# Minibinder substitutions against a MaoC-like domain-containing protein

The target was a MaoC-like domain-containing protein from unclassified Candidatus Melainabacteria.

Target sequence: MAYKINQEITPFQIEVDKYRPCYYAGASGDFNPIHIDNDFAKAVGLGGVILHGLCTMAYVYRAVMNNKDPEKLKKIKARFKGMVRPNDKLTVSGKVTAIENNLATIDLLATNQKNEHIITNACAAIEI

Starting minibinder: NKKFLEAVEKAKTKDELQDVIEEIAEEYGVKNMKFYLLMEVEAELAAGVINLETAKEKVKEILQ

The predicted pose of the binder on its target:
């Protein structure tokens, strides 16, 4: 439970189920066809369906919170850089960069199986 | 909100608008629904689902 400066979090890894975009569409109510219809997503130049950005954000949240009390998350920042596709393997990694005033600051990175950056310039502030 | 609306209008690139969106989202904070609405716009912009002008319109609607 204790955080130390330069400590790395346990990497969070998840394989994005082929149908995860469809499941998330149902759960979120975001039925934009870019998440559901491969032909539509190809027609608009995306090459196929993509996962919702907020679903990717939820994985970053899970990586840093790891079942902690939700009230302990004070800040989360992320830059969306790349798309997430069915069957991608995501890795969320992080390092503690500051501990001040009962807050730990954790720098975060999300990459895929090709080491492409999905989320960059990311950090979270968590109450200790 | 006047300064945020000006910053949105001044953004000329995806990166500039993403910077502005992140700054606005941070001001609202993770407990405000607008944080998540803004992050959704950023993700759509980054993926090329919407263009710069559409993203600006969506951000301005959220700021209302």
């Amino acid at each position: 439970m204790a955080y130390k400066i330069n400590q790395e979090i346990t990497p969070f890894q998840i394989e994005v189920d082929k149908y995860r975009p469809c499941y998330y569409a149902g759960a979120s109510g975001d039925f934009n066809p870019i998440h559901i219809d491969n032909d539509f997503a190809k027609a608009v130049g995306l090459g196929g369906v993509i996962l919702h950005g907020l679903c990717t954000m939820a994985y970053v949240y899970r990586a840093v919170m790891n079942n902690k009390d939700p009230e302990k998350l004070k800040k989360i920042k992320a830059r969306f850089k790349g798309m997430v596709r069915p069957n991608d393997k995501l890795t969320v990694s992080g390092k503690v960069t500051a501990i001040e005033n009962n807050l730990a600051t954790i720098d975060l990175l999300a990459t895929n199986q090709k080491n492409e950056h999905i989320i960059t310039n990311a950090c979270a502030a968590i109450e200790i | 909100n006047k300064k945020f609306l000006e910053a949105v209008e001044k953004a000329k690139t995806k990166d500039e608008l993403q910077d502005v969106i992140e700054e606005i989202a941070e001001e609202y904070g993770v407990k405000n629904m607008k944080f998540y609405l803004l992050m959704e716009v950023e993700a759509e912009l980054a993926a090329g689902v919407i263009n710069l002008e559409t993203a600006k319109e969506k951000v301005k609607e959220i700021l209302q």

All structures here were modelled, and every effect on binding is a prediction rather than a measurement.

## F35Y + V49L

In the starting design, the first reference, binder Phe35 in helix 3 lay against target Met57 and Ile76, and loop residue Val49 against target Ile34 and Leu46. The double substitution was predicted to bind much more weakly. Tyr35 hydrogen-bonded to the Ile76 backbone but left Met57, while Leu49 also reached target Ile50. A hydroxyl or extra bulk may have fitted these hydrophobic patches poorly.

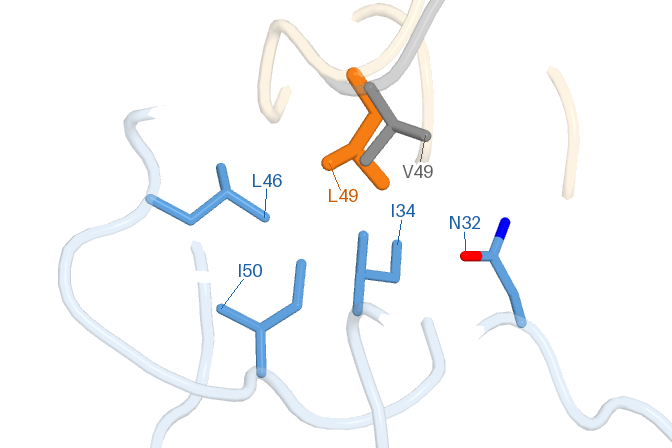
V49L near target Ile34, Leu46 and Ile50, with the old side chain gray, the new one orange and target residues blue. Dashes in these pictures mark polar contacts in a single prediction; some don't hold up in repeat predictions, and the text doesn't count them.

## D15E + E22I + V49L

Binder Asp15 and Glu22, both in helix 2, formed salt bridges with target Arg79, and Val49 touched target Ile34 and Leu46. The modelled interaction got weaker. Glu15 and Ile22 still contacted Arg79, and Leu49 kept its partners, but both salt bridges disappeared, as did one from binder Glu42. Lost charge pairing was a plausible cause.

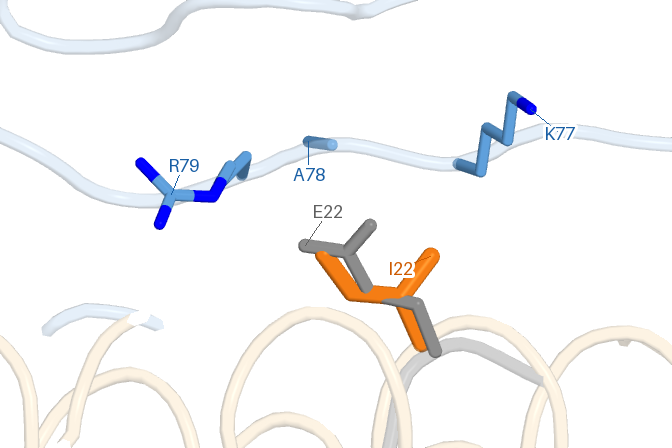
E22I beside target Lys77, Ala78 and Arg79.

## E22K

This substitution reversed the charge of binder Glu22, which paired with target Arg79. The design came out far behind in the prediction. It could not be placed reliably on the target, probably because lysine brought positive charge up to Arg79 and nearby Lys77.

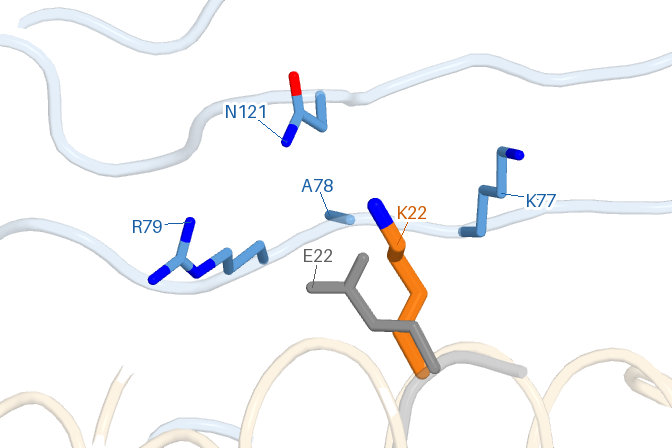
E22K with target Lys77, Arg79 and Asn121.

## D15Y + M39F

Binder Asp15 paired with target Arg79, and Met39 in helix 3 rested on target Phe80. With both made aromatic, predicted binding was much weaker. Phe39 touched Phe80 and target Ala78, but Tyr15 found no lasting partner. The missing salt bridge, the rigid ring at 39, or both could have been responsible.

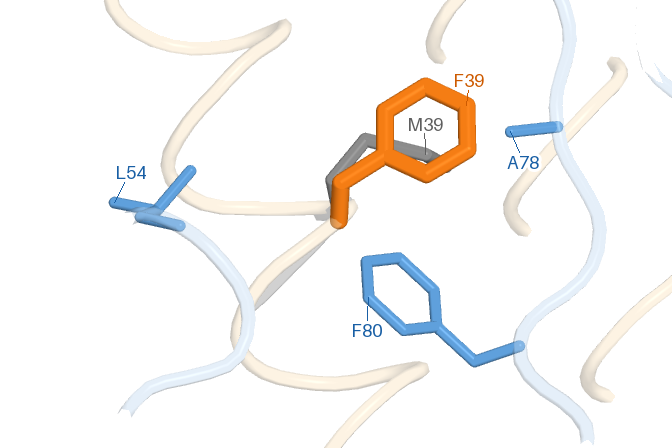
M39F among target Leu54, Ala78 and Phe80.

## E40Q + A43S

In helix 3, binder Glu40 touched target Leu54 and sat near the similarly charged target Asp30, while Ala43 met target Phe80. This design was predicted to bind more tightly and became the reference. Gln40 and Ser43 kept the Leu54 and Phe80 contacts. The neutral amide probably relieved repulsion from Asp30, although neither substitution was tried alone.

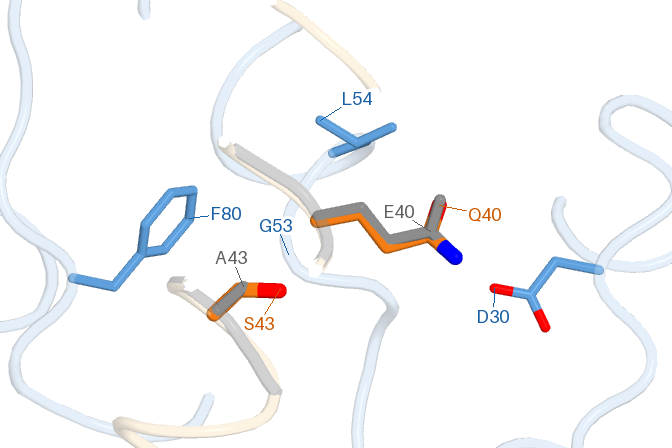
E40Q + A43S with target Asp30, Leu54 and Phe80.

## Q18R + E26W + A46D

Binder Gln18 hydrogen-bonded to the backbone of target Phe80, Glu26 paired with target Lys75, and Ala46 touched Phe80. The modelled interaction became far weaker, and no dependable binding arrangement emerged. Each substitution carried a risk: a positive charge near target Arg79, a lost salt bridge, and an acid against an aromatic ring.

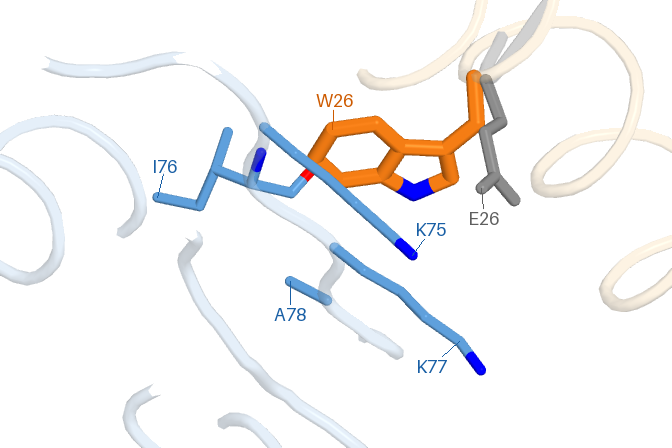
E26W, laid onto the earlier design's pose, beside target Lys75, Ile76 and Lys77.

## E22Y + K31M

Two binder salt bridges were at stake: Glu22 with target Arg79, and loop residue Lys31 with target Glu71. The design fell far behind the reference in the prediction. Its position on the target was uncertain, plausibly because neither neutral replacement could maintain an ion pair.

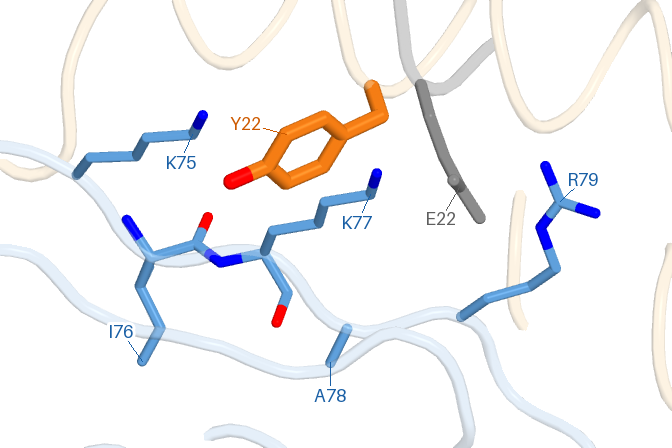
E22Y along target Lys75 through Arg79.

## V30F + S43A + E44D

Binder loop residue Val30 touched target Lys75 and Ile76, Ser43 touched target Phe80, and Glu44 lay near target Asp30. Predicted binding was essentially unchanged, so the reference stayed. Phe30 spread across target Leu73 through Ile76, Ala43 remained on Phe80, and Asp44 made no lasting contact. Elsewhere, binder Phe35 left Ile76 and Glu42 lost its bridge to target Arg79, so gains and losses may have cancelled.

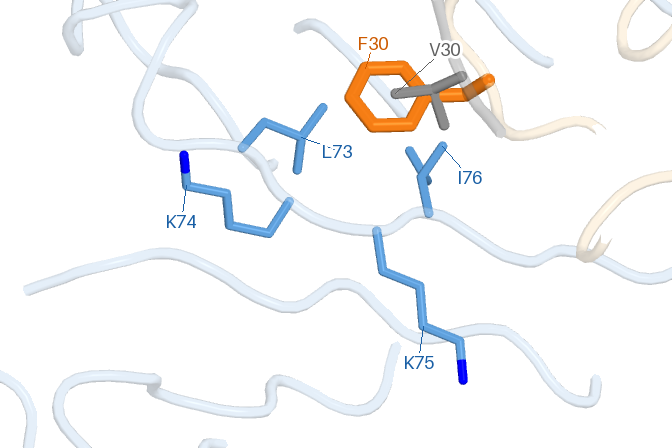
V30F beside target Leu73, Lys74, Lys75 and Ile76.

## E22D + E42A

Binder Glu22 and Glu42 both paired with target Arg79, and Glu42, in helix 3, also engaged the ring and backbone of target Phe80. The design was predicted to bind more weakly. Asp22 kept its salt bridge, but Ala42 only grazed Phe80. Binder Asp15 also lost its bridge and Gln18 its hydrogen bond, suggesting that the whole polar network had loosened.

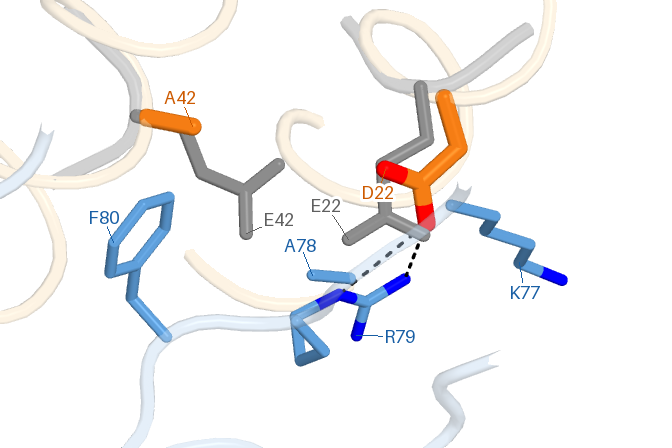
E22D + E42A with target Lys77, Arg79 and Phe80.

## Q18N + D19E + E42D

Binder Gln18 and Glu42 hydrogen-bonded to the backbone of target Phe80, while Asp19 and Glu42 paired with target Arg79. Although all three substitutions preserved charge, the modelled interaction got much weaker. No convincing complex resulted. Changing three side-chain lengths at once may have disturbed the geometry of these bonds.

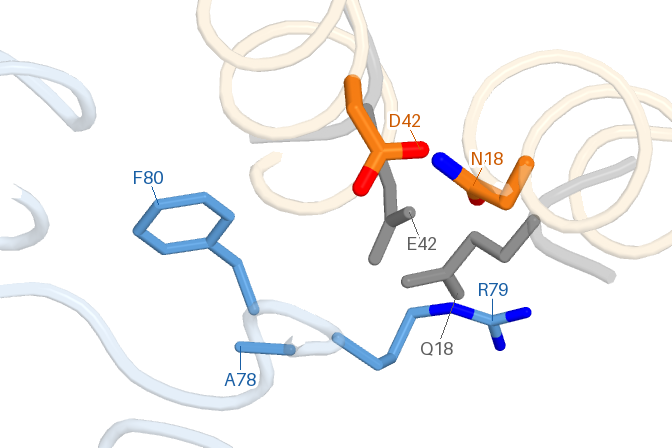
Q18N + E42D near target Ala78, Arg79 and Phe80.

## V30R + S43I

Binder Val30 lay on target Lys75 and Ile76, and Ser43 on target Phe80. This pair came out far behind in the prediction and yielded no trustworthy placement. Arginine may have been repelled by target Lys74 and Lys75, or isoleucine may have crowded a site that had accepted serine and alanine.

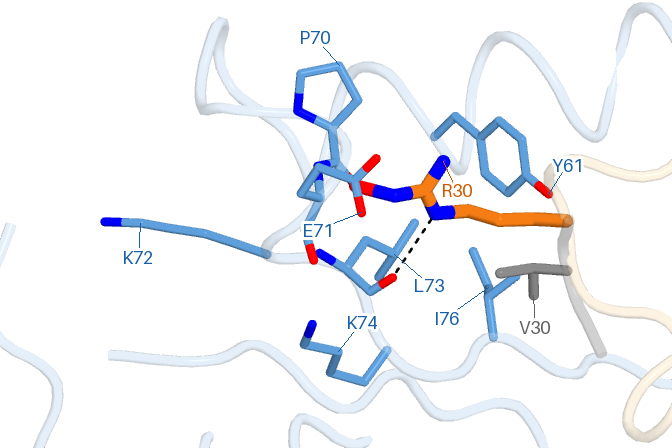
V30R with target Tyr61, Leu73, Lys74 and Ile76.

## V49A

Binder Val49 sat against target Ile34 and Leu46. Shortening it strengthened the modelled interaction, and this design became the reference. Ala49 only brushed those residues, while binder Glu26 added contact with target Lys75 and Glu42 lost its bridge to target Arg79. The contacts did not clearly explain the gain, though a smaller residue may have let the binder settle more comfortably.

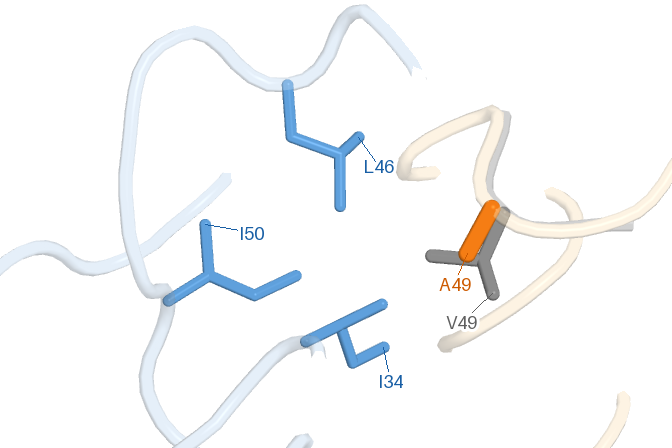
V49A near target Ile34, Leu46 and Ile50.

## K31R + M39L + I62V

Binder Lys31 paired with target Glu71 and lay near target Lys74, Met39 touched target Phe80, and Ile62 in helix 4 had no regular target partner. The design came out level in the prediction and was not kept. Arg31 exchanged the salt bridge for backbone hydrogen bonds to target Pro70, Glu71 and Leu73. Leu39 touched target Met57 as well as Phe80, and Val62 stayed clear. These conservative replacements seemed to be tolerated together.

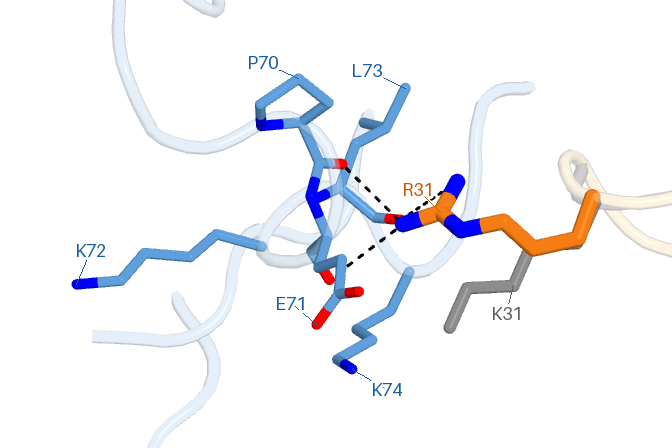
K31R alongside target Pro70 through Lys74.

## V30F

Binder Val30, which touched target Lys75 and Ile76, was now replaced alone. The modelled interaction was about as strong as before, and the reference stayed. Phe30 again covered target Leu73 through Ile76, and binder Tyr36 reached target Leu54, but binder Glu26 lost its packing against Lys75. The ring apparently fitted without adding a net benefit.

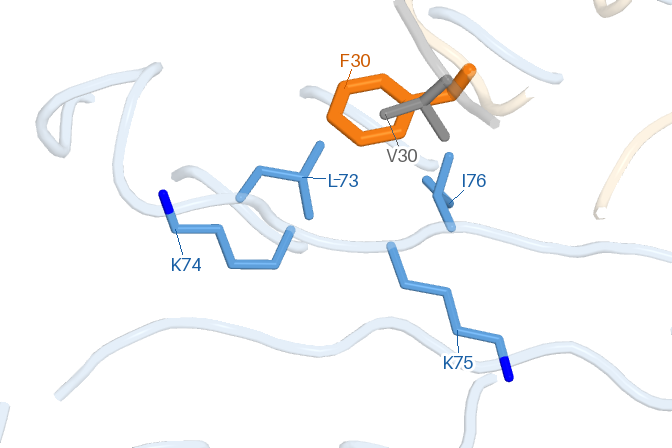
V30F with target Leu73 through Ile76.

## A46Q + A49S

Binder Ala46 touched target Phe80, and Ala49 lightly met target Ile34 and Leu46. Making both polar gave a design predicted to bind more weakly. Gln46 extended to target Lys81 and Gly82 and hydrogen-bonded to the Lys81 backbone, while Ser49 touched only Ile34. The new bond perhaps failed to repay the cost of putting polar groups against hydrophobic surfaces.

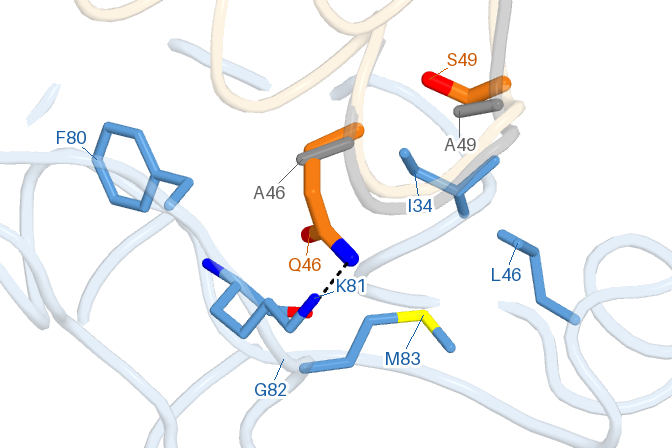
A46Q + A49S with target Ile34, Leu46, Phe80 and Lys81.

## Q40Y

Binder Gln40 rested on target Leu54. With tyrosine there, the design came out behind in the prediction. Tyr40 nevertheless hydrogen-bonded to target Asp30 and His35 and touched target His52 and Leu54. These added contacts did not account for the loss, but the ring may have been too bulky for the site.

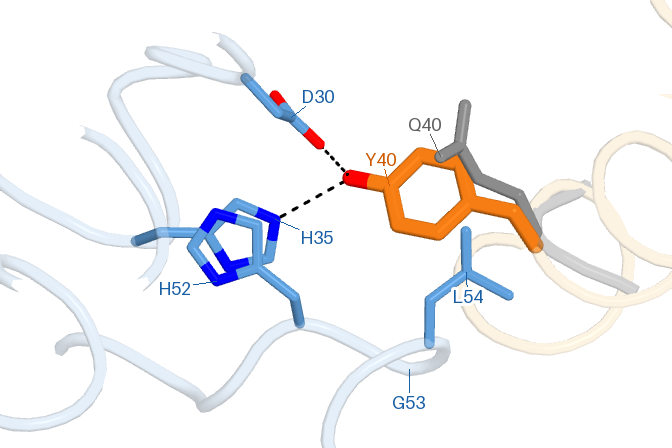
Q40Y among target Asp30, His35, His52 and Leu54.

## E22D + K31E + A49G

Binder Glu22 lay along target Arg79 and paired with it, Lys31 paired with target Glu71, and Ala49 brushed target Ile34 and Leu46. The modelled interaction weakened sharply. Asp22 retained the salt bridge without the packing, Glu31 had no stable partner, and Gly49 stayed in faint contact. Charge reversal near Glu71 was one possible cause, alongside the shorter acid and a more flexible loop.

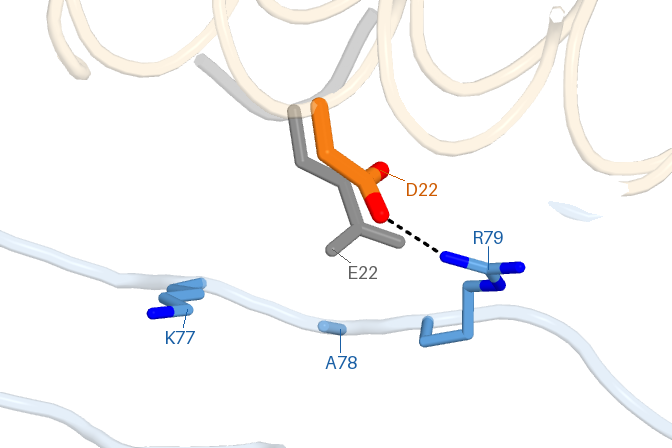
E22D next to target Lys77, Ala78 and Arg79.

## V30F + Q40A + E42D

Binder Val30 touched target Lys75 and Ile76, Gln40 touched target Leu54, and Glu42 engaged the ring and backbone of target Phe80. The design was predicted to bind more tightly and became the reference. Phe30 covered target Leu73 through Ile76, Ala40 scarcely reached Leu54, and Asp42 preserved both Phe80 contacts. Binder Glu22 gained a salt bridge to target Lys77 and a hydrogen bond to target Asn121, while binder Lys31 lost its bridge to target Glu71. Since V30F alone had been neutral, the gain probably involved the shorter residues at 40 and 42, or the combination.

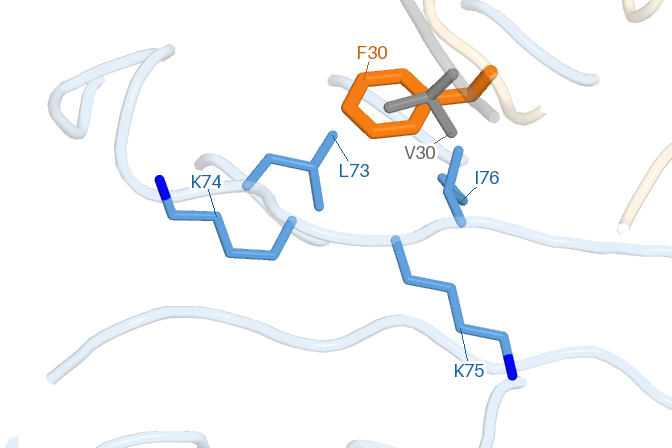
V30F against target Leu73, Lys74, Lys75 and Ile76.

## The final design

The best design overall carried V30F + Q40A + E42D + A43S + V49A. It was predicted to bind much more tightly than the starting design, with a confidently modelled interface.

Final minibinder: NKKFLEAVEKAKTKDELQDVIEEIAEEYGFKNMKFYLLMAVDSELAAGAINLETAKEKVKEILQ

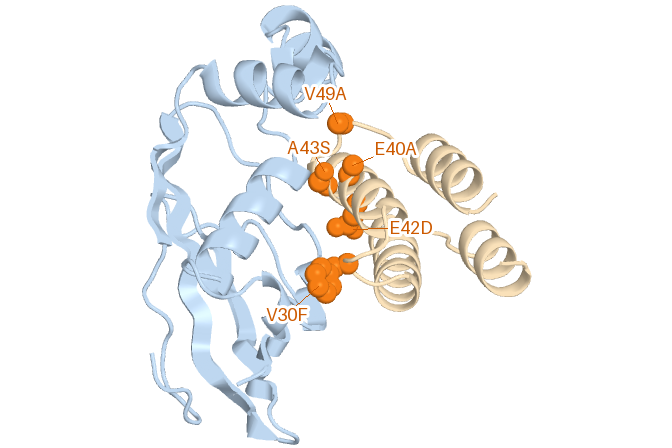
The final complex, with the target pale blue, the binder pale orange and side chains that differ from the start as orange spheres.

## What the target favored

The predictions favored an acidic face on binder helix 2, opposite the target's basic strand. Asp15, Asp19 and Glu22 paired with target Arg79, Glu22 and Glu26 with Lys77, and Glu26 with Lys75. Every design that replaced Glu22 fell behind, although only lysine was tried alone.

Target Phe80 was the other focus. Binder Gln18 and an acid at 42, glutamate or aspartate, hydrogen-bonded to its backbone, while small residues at 43 and 46 packed against it. At binder position 40, near target Asp30 and Leu54, the favored designs had neutral glutamine or alanine. Alanine suited position 49, opposite target Ile34 and Leu46, and position 30 accepted valine or phenylalanine.

The predictions argued against positive charge facing the basic strand, removing the acids around target Arg79, and bulky residues at binder positions 40, 43 and 49, though much of this evidence came from combined substitutions. Extra contacts alone were a poor guide: each design that advanced included a smaller or less charged side chain.